Mutating an antibody Fv against 8-oxo-dGTP diphosphatase

A helical tryptophan stands out at this site on 8-oxo-dGTP diphosphatase from Gammaproteobacteria, amid leucines, other aromatic rings and acidic side chains. All structures and binding outcomes here are computational estimates, and none has been measured.

Target: MKTIHAVAGILMRNSRLLVAERPKGKPYSGFWEFPGGKIEQNESGESALKRELQEELGIEVMAASHLFDHTYSYPDKIVHLEIWLVAEFSGEPKSLENQAIQWLTREEILSLPLLEGNWPVMDKLVSIF

Starting Fv: VH: EVQLVESGPGLVKPSETLSLTCTVSRFSIDDDYWTWIRQPPGKGLEWIGGIFPGGMTYYSSWAKSRVTISVDTSKNQFSLKLSSVTAADTAVYYCARLLFGPGKKRGAFDLWGQGTLVTVSS VL: DIQMTQSPSSLSASVGDRVTITCQSIKSNPRVLLGWYQQKPGKAPKLLIYEASKLQSGVPSRFSGSGSGTDFTLTISSLQPEDFATYYCAGLYLPPYEVTFGQGTKVEIK

Modelled complex:
Amino acid sequence: MKTIHAVAGILMRNSRLLVAERPKGKPYSGFWEFPGGKIEQNESGESALKRELQEELGIEVMAASHLFDHTYSYPDKIVHLEIWLVAEFSGEPKSLENQAIQWLTREEILSLPLLEGNWPVMDKLVSIF
Amino acid sequence: EVQLVESGPGLVKPSETLSLTCTVSRFSIDDDYWTWIRQPPGKGLEWIGGIFPGGMTYYSSWAKSRVTISVDTSKNQFSLKLSSVTAADTAVYYCARLLFGPGKKRGAFDLWGQGTLVTVSS
Amino acid sequence: DIQMTQSPSSLSASVGDRVTITCQSIKSNPRVLLGWYQQKPGKAPKLLIYEASKLQSGVPSRFSGSGSGTDFTLTISSLQPEDFATYYCAGLYLPPYEVTFGQGTKVEIK
Repeated sequence: MKTIHAVAGILMRNSRLLVAERPKGKPYSGFWEFPGGKIEQNESGESALKRELQEELGIEVMAASHLFDHTYSYPDKIVHLEIWLVAEFSGEPKSLENQAIQWLTREEILSLPLLEGNWPVMDKLVSIF
Repeated sequence: EVQLVESGPGLVKPSETLSLTCTVSRFSIDDDYWTWIRQPPGKGLEWIGGIFPGGMTYYSSWAKSRVTISVDTSKNQFSLKLSSVTAADTAVYYCARLLFGPGKKRGAFDLWGQGTLVTVSS
Repeated sequence: DIQMTQSPSSLSASVGDRVTITCQSIKSNPRVLLGWYQQKPGKAPKLLIYEASKLQSGVPSRFSGSGSGTDFTLTISSLQPEDFATYYCAGLYLPPYEVTFGQGTKVEIK
């Protein structure tokens, strides 16, 4: 079973969080997640966050802070996820990788088909906000 | 206007496999949650399971050991196989779309097939 | 363990009566998207209410839904002859993306 180290960015605007839908025709299509991606070899979590959010959303992360880690076991892999608050960014998030993106309230997110590993993230975010 | 149509044999022998296909028209099955529901004669609705277009499946607890649901997006179809059937599996079988995602009527079975009766009998 | 308990199993009422049907989730602290459905004999179910309280387009405003968490209610404010049917709640649980139906409520007009 493969272990993956990844980051996810929490972007907040007007009491809404940014979430992304996994693209059609890809594994887990129709599920939603926080934007992010794999940490590459010899790459810090913060560096991975900045790179992934620039690639996926076209934004420049100006300030970010680590919130917590979470590990989830999927049928095919284990994901070690670093959750980062993106306190400041420049640019307007847009879909650069054929993913739908939405600014949603917490209640709207809790009513989505989230990737299963993101449910504990939502639980922990309640205790932080 | 018929948008979901169940097809397959209406009579299945005990211990054999019940096999149904739902053909979807006027809508793509490349998003949302596609499900099978059954209703034994004179009884209530019973959810069997569903599939997301990316292939992820979820089943009711009673169905997990006997049911396979699959999707063929190129044919705009999804299917049900229920193995080792008994008389208790006699029911009207429905396929249905469950809307799921932002800006949708979330968690709503908004489209249903007309249903097909499958009888398990020797 | 997901289960919806619907009550009553049947009721009789007169045209113009207020009718109330309830559904309860056995699982504590559930995340559930709750819908209400009407089924007439020989027909597929028809969506009435989604997300517990939102009225489906084309459904008369005498139908309303309320509730959250574990307890949900369908109300018909003034029963009409065409409302003779069986009513079901259905909950989509998040997670595990499984659905369960209540047992149904048969509404008969006196």

Binder residues carry H: (heavy) or L: (light) and are numbered sequentially along each chain; unprefixed residues belong to the target. Each variant is made from, and compared with, the best design so far, called the parent.

The first variant combines H:glycine 54 to asparagine with L:arginine 31 to serine. H:Gly54, in CDR-H2, grazes Lys26, Tyr28 and Ser29, while L:Arg31, in CDR-L1, lies against Leu110 and Trp119 and forms a salt bridge with Asp123. The calculation strongly favors the pair, which becomes the parent. H:Asn54 hydrogen-bonds to the Ser29 backbone and touches Phe31; L:Ser31 has no steady partner. The pose shifts: H:Gly101 gains a backbone hydrogen bond with Ser111, H:Arg106 reaches Leu110 and L:Pro95 reaches Tyr72, while H:Asp30 loses its salt bridge to Lys24 and H:Tyr58 leaves Phe31. The new seating may explain the gain, but this variant cannot apportion credit.

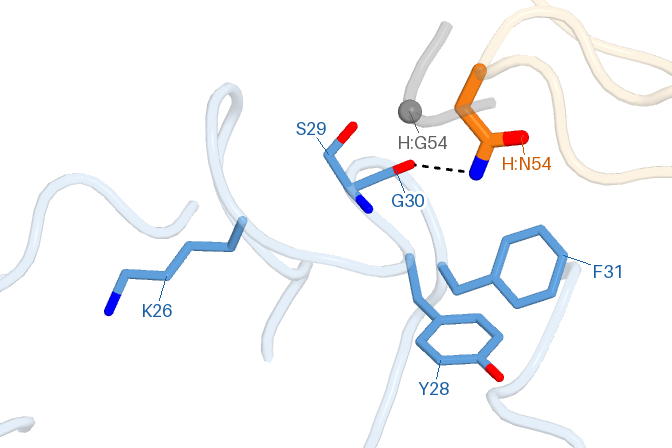
H:glycine 54 to asparagine, with the old residue gray, the new one orange, and target Lys26, Tyr28, Ser29, Gly30 and Phe31 blue. Here and below, any dashes link polar atoms that lie close in one sampled model; the description keeps to bonds found in a majority of the models.

L:leucine 33 to proline changes a CDR-L1 residue with no consistent target contact. The variant ranks higher and is carried forward. L:Pro33 makes no steady contact either, so contacts do not explain the result; proline may stiffen the loop in a useful shape.

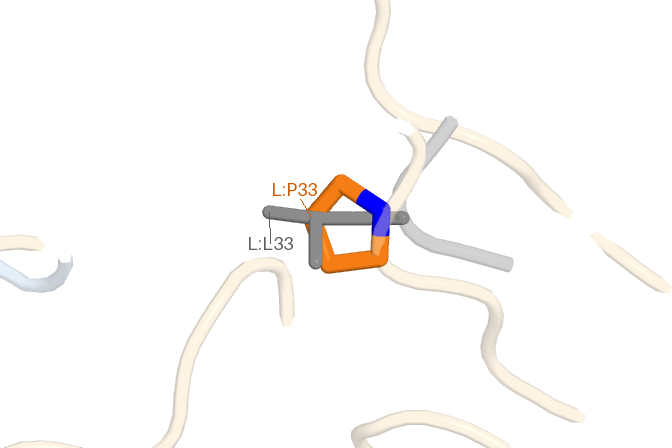
L:leucine 33 to proline, with no target residue near enough to draw.

In CDR-H3, H:phenylalanine 100 to tyrosine adds a hydroxyl to a ring resting on Leu112 and Pro113. The modelled interaction gets much weaker. H:Tyr100 keeps those neighbors, touches Ser111 and hydrogen-bonds to the Leu112 backbone, while L:Pro95 loses Pro120. The new bond probably fails to repay the cost of fitting a polar group into a nonpolar contact.

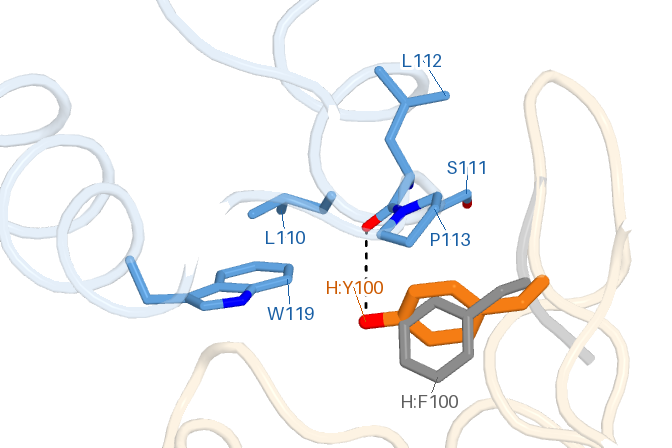
H:phenylalanine 100 to tyrosine beside Leu110, Ser111, Leu112, Pro113 and Trp119.

H:proline 102 to threonine, in the same loop, replaces a residue that touches Leu112. It is predicted to be harmless but no real help, so the parent stays. H:Thr102 additionally reaches Leu104 and Glu108; its polarity, or the loss of proline's rigidity, may offset the wider contact.

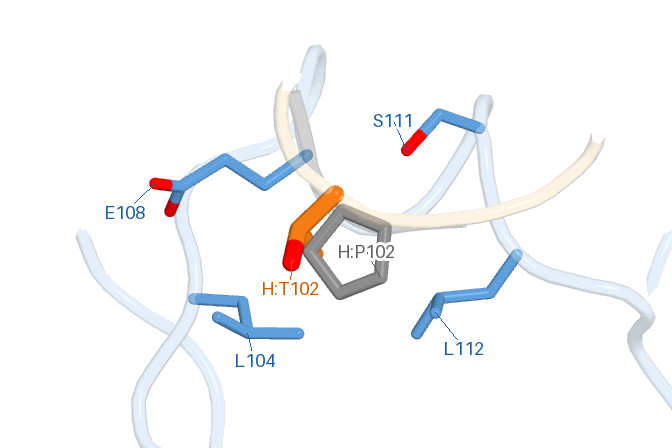
H:proline 102 to threonine with Leu104, Glu108, Ser111 and Leu112.

H:proline 102 to serine alters that same contact with Leu112. This variant ranks far lower. H:Ser102 only brushes Glu108, Ser111 and Leu112. Lacking threonine's methyl group, it apparently offers too little nonpolar surface to replace the proline ring.

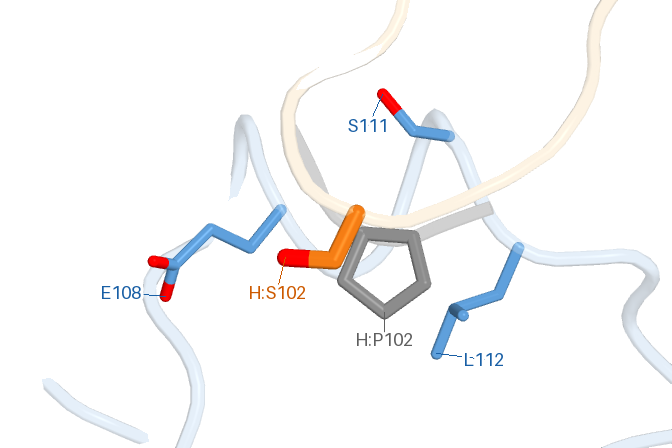
H:proline 102 to serine with Glu108, Ser111 and Leu112.

The next variant pairs H:tyrosine 58 to phenylalanine with L:proline 95 to aspartate. H:Tyr58, in CDR-H2, leans on and hydrogen-bonds to Glu116; L:Pro95, in CDR-L3, nestles among Tyr72, Glu116, Trp119 and Pro120. The pair is strongly disfavored by the calculation, and the binder cannot be placed reliably. Removing the hydroxyl could be responsible, as could putting a negative charge among rings and beside Glu116; the effects are not separated.

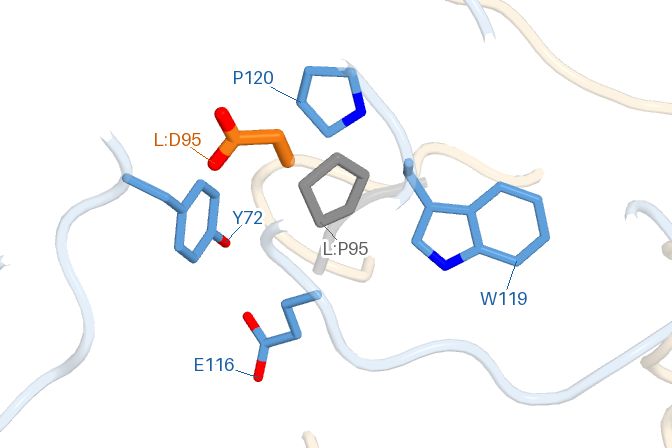
L:proline 95 to aspartate, overlaid on the parent's pose, with Tyr72, Glu116, Trp119 and Pro120.

H:asparagine 54 to glycine comes together with H:arginine 106 to asparagine. In the parent, H:Asn54 bonds to the Ser29 backbone, and H:Arg106, in CDR-H3, lies along Leu110 and Ser111. The combination is predicted to diminish binding greatly. H:Gly54 hardly reaches Ser29, and H:Asn106 hydrogen-bonds to the Ser111 backbone. The pose moves, restoring the starting contacts of H:Tyr58 with Phe31 and of H:Pro102 with Trp32 and Gln102. Meanwhile H:Gly101 loses its backbone bond to Ser111, and L:Pro95 leaves Tyr72 and Glu116. Together, the mutations seem to undo much of the earlier reseating.

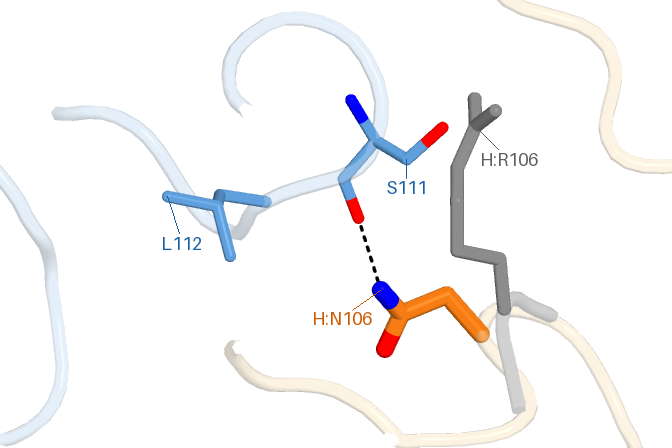
H:arginine 106 to asparagine near Ser111 and Leu112, with the parent overlaid on the new pose.

L:serine 31 to arginine restores the starting residue where, in the current parent, serine hydrogen-bonds to Asp123. The modelled interaction gets weaker. L:Arg31 regains Trp119 and the Asp123 salt bridge, and H:Asn54 touches Phe31, but L:Pro95 loses Pro120. The long side chain may disturb neighboring packing by more than its salt bridge is worth.

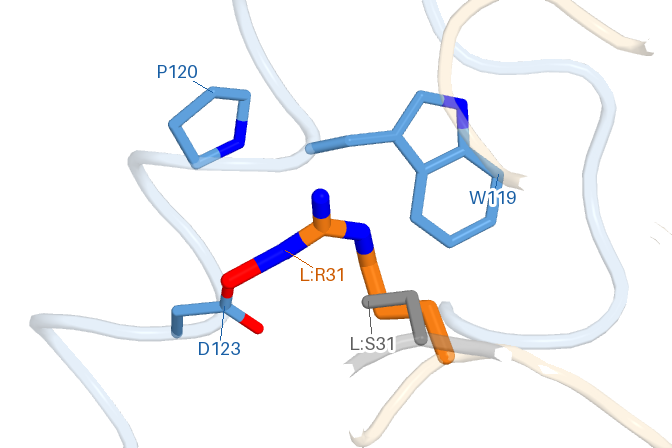
L:serine 31 to arginine beside Trp119, Pro120 and Asp123.

H:proline 102 to isoleucine puts a branched hydrocarbon where the ring meets Leu112. The mutation is predicted to boost binding, and this variant becomes the parent. H:Ile102 spans Leu104, Glu108 and Leu112. Threonine reaches the same residues without a gain, which suggests that greater, wholly nonpolar bulk is what suits these leucines.

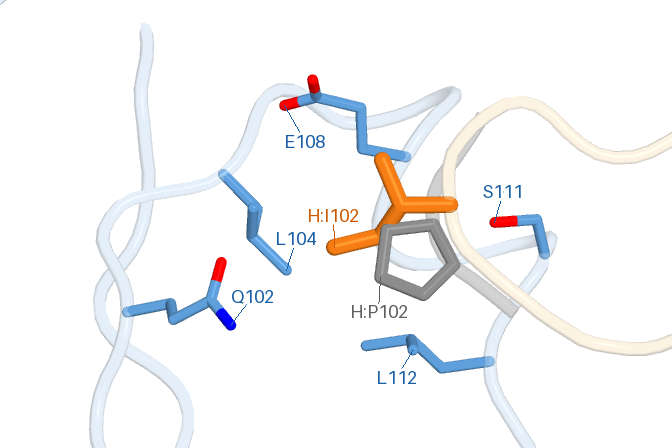
H:proline 102 to isoleucine with Gln102, Leu104, Glu108, Ser111 and Leu112.

H:asparagine 54 to aspartate exchanges the amide bonded to the Ser29 backbone for a carboxylate. The calculation disfavors it. H:Asp54 still touches Ser29, but the hydrogen bond is gone, probably because the backbone carbonyl needs a donor and aspartate supplies none.

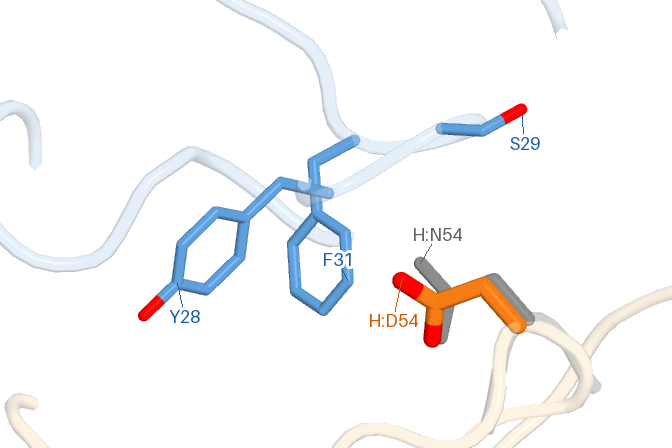
H:asparagine 54 to aspartate near Tyr28, Ser29 and Phe31.

Also in CDR-H2, H:phenylalanine 52 to isoleucine replaces a ring set against Phe31 and Pro113. The change is predicted to be very harmful. No dependable pose emerges, so the new contacts are unknown. A shorter, branched side chain presumably cannot reproduce the broad aromatic face.

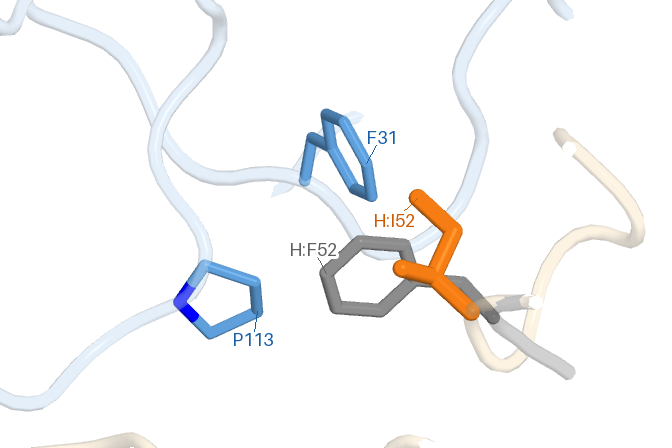
H:phenylalanine 52 to isoleucine, overlaid on the parent's pose, with Phe31 and Pro113.

L:serine 31 to aspartate removes the hydroxyl that bonds to Asp123. The ranking is essentially unchanged, and the parent is retained. L:Asp31 touches Leu110 and forms a salt bridge with the target's Arg106, but sits near the similarly charged Asp123. Attraction and repulsion may roughly cancel.

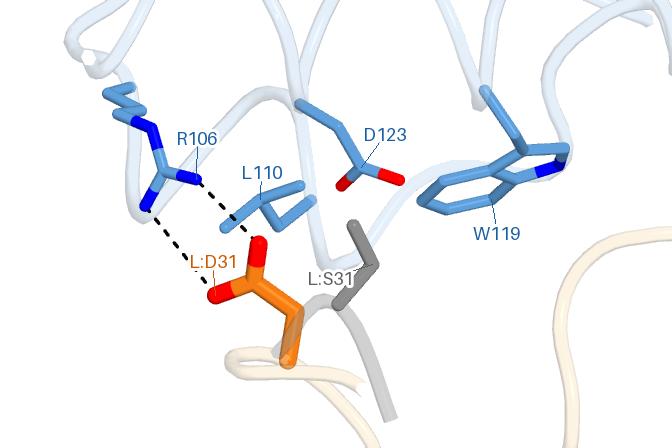
L:serine 31 to aspartate with target Arg106, Leu110, Trp119 and Asp123.

H:glycine 101 to serine adds a side chain where the CDR-H3 backbone hydrogen-bonds to both the backbone and side chain of Ser111. The variant ranks much lower. Only the backbone-to-backbone bond survives, and Trp119 gains contact with H:Phe100 while losing L:Pro95. Even a small side chain seems to distort this close approach.

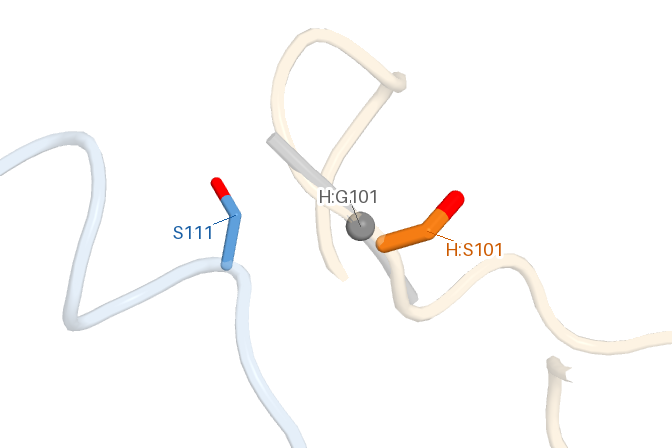
H:glycine 101 to serine beside Ser111.

L:leucine 94 to tyrosine enlarges a CDR-L3 residue that rests on Trp119. This is predicted to diminish binding. L:Tyr94 keeps Trp119 and hydrogen-bonds to the Leu110 backbone, and H:Asn54 gains Phe31, but L:Pro95 parts from Pro120. As with L:Arg31, extra bulk near the tryptophan may unsettle the light chain.

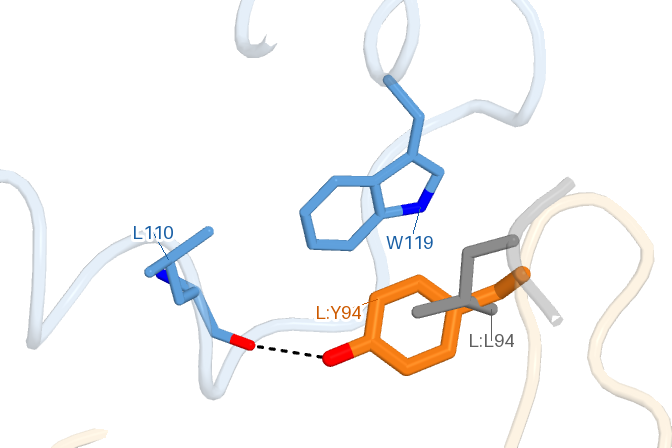
L:leucine 94 to tyrosine with Leu110 and Trp119.

L:serine 31 to threonine adds a methyl group to the side chain bonded to Asp123. The calculation is indifferent, and serine stays. L:Thr31 trades that hydrogen bond for contact with Leu110, suggesting that compact size matters more here than any particular partner.

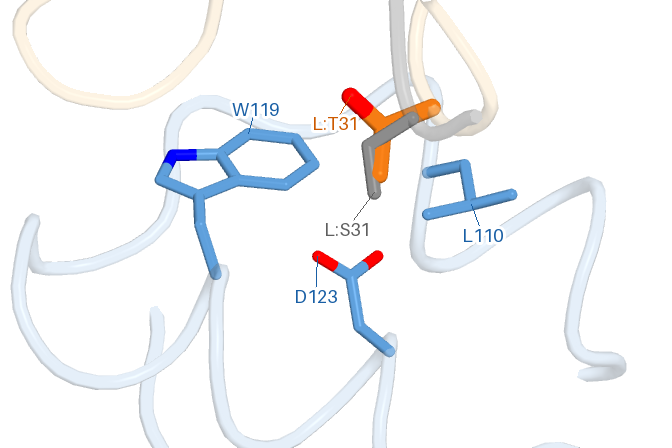
L:serine 31 to threonine near Leu110, Trp119 and Asp123.

The best design overall carries H:Asn54, H:Ile102, L:Ser31 and L:Pro33, and ranks far higher than the starting Fv.

Final Fv: VH: EVQLVESGPGLVKPSETLSLTCTVSRFSIDDDYWTWIRQPPGKGLEWIGGIFPNGMTYYSSWAKSRVTISVDTSKNQFSLKLSSVTAADTAVYYCARLLFGIGKKRGAFDLWGQGTLVTVSS VL: DIQMTQSPSSLSASVGDRVTITCQSIKSNPSVPLGWYQQKPGKAPKLLIYEASKLQSGVPSRFSGSGSGTDFTLTISSLQPEDFATYYCAGLYLPPYEVTFGQGTKVEIK

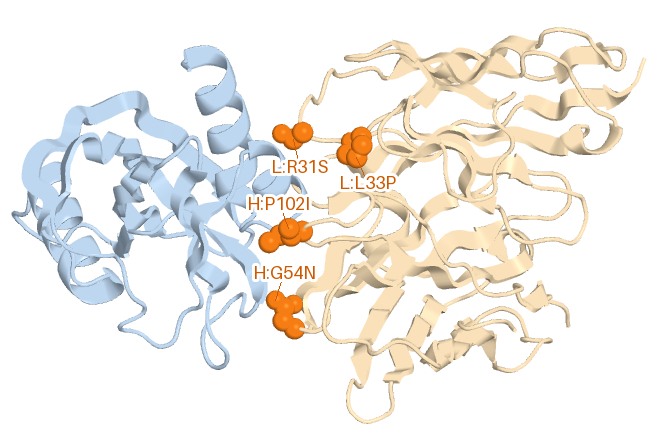
The whole final complex, with the target pale blue, the binder pale orange and the side chains that differ from the start as orange spheres.

Against this target, the predictions favor an aromatic and aliphatic core: H:Phe52 on Phe31 and Pro113, H:Met56 on Tyr28 and Phe31, H:Phe100 on Leu112 and Pro113, and H:Ile102 across Leu104 and Leu112. L:Leu94, L:Pro95 and L:Tyr97 gather around Trp119, with L:Tyr97 also hydrogen-bonding to it and to the Leu114 backbone. H:Met56 and L:Tyr97 are never varied, so their roles rest on modelled contacts alone.

Around that core, the calculation favors a hydrogen-bond donor at H:54 for the Ser29 backbone, glycine at H:101 against Ser111, a compact residue at L:31 and proline at L:33. The best model also keeps H:Tyr58 bonded to Glu116 and H:Arg106 in a salt bridge with Glu107, although these, like L:Pro95, are mutated only in pairs. The predictions argue against losing the ring at H:52, a hydroxyl on the ring at H:100, serine at H:101 or H:102, an acid at H:54, and bulky replacements at L:31 or L:94, even when those bring a hydrogen bond or salt bridge.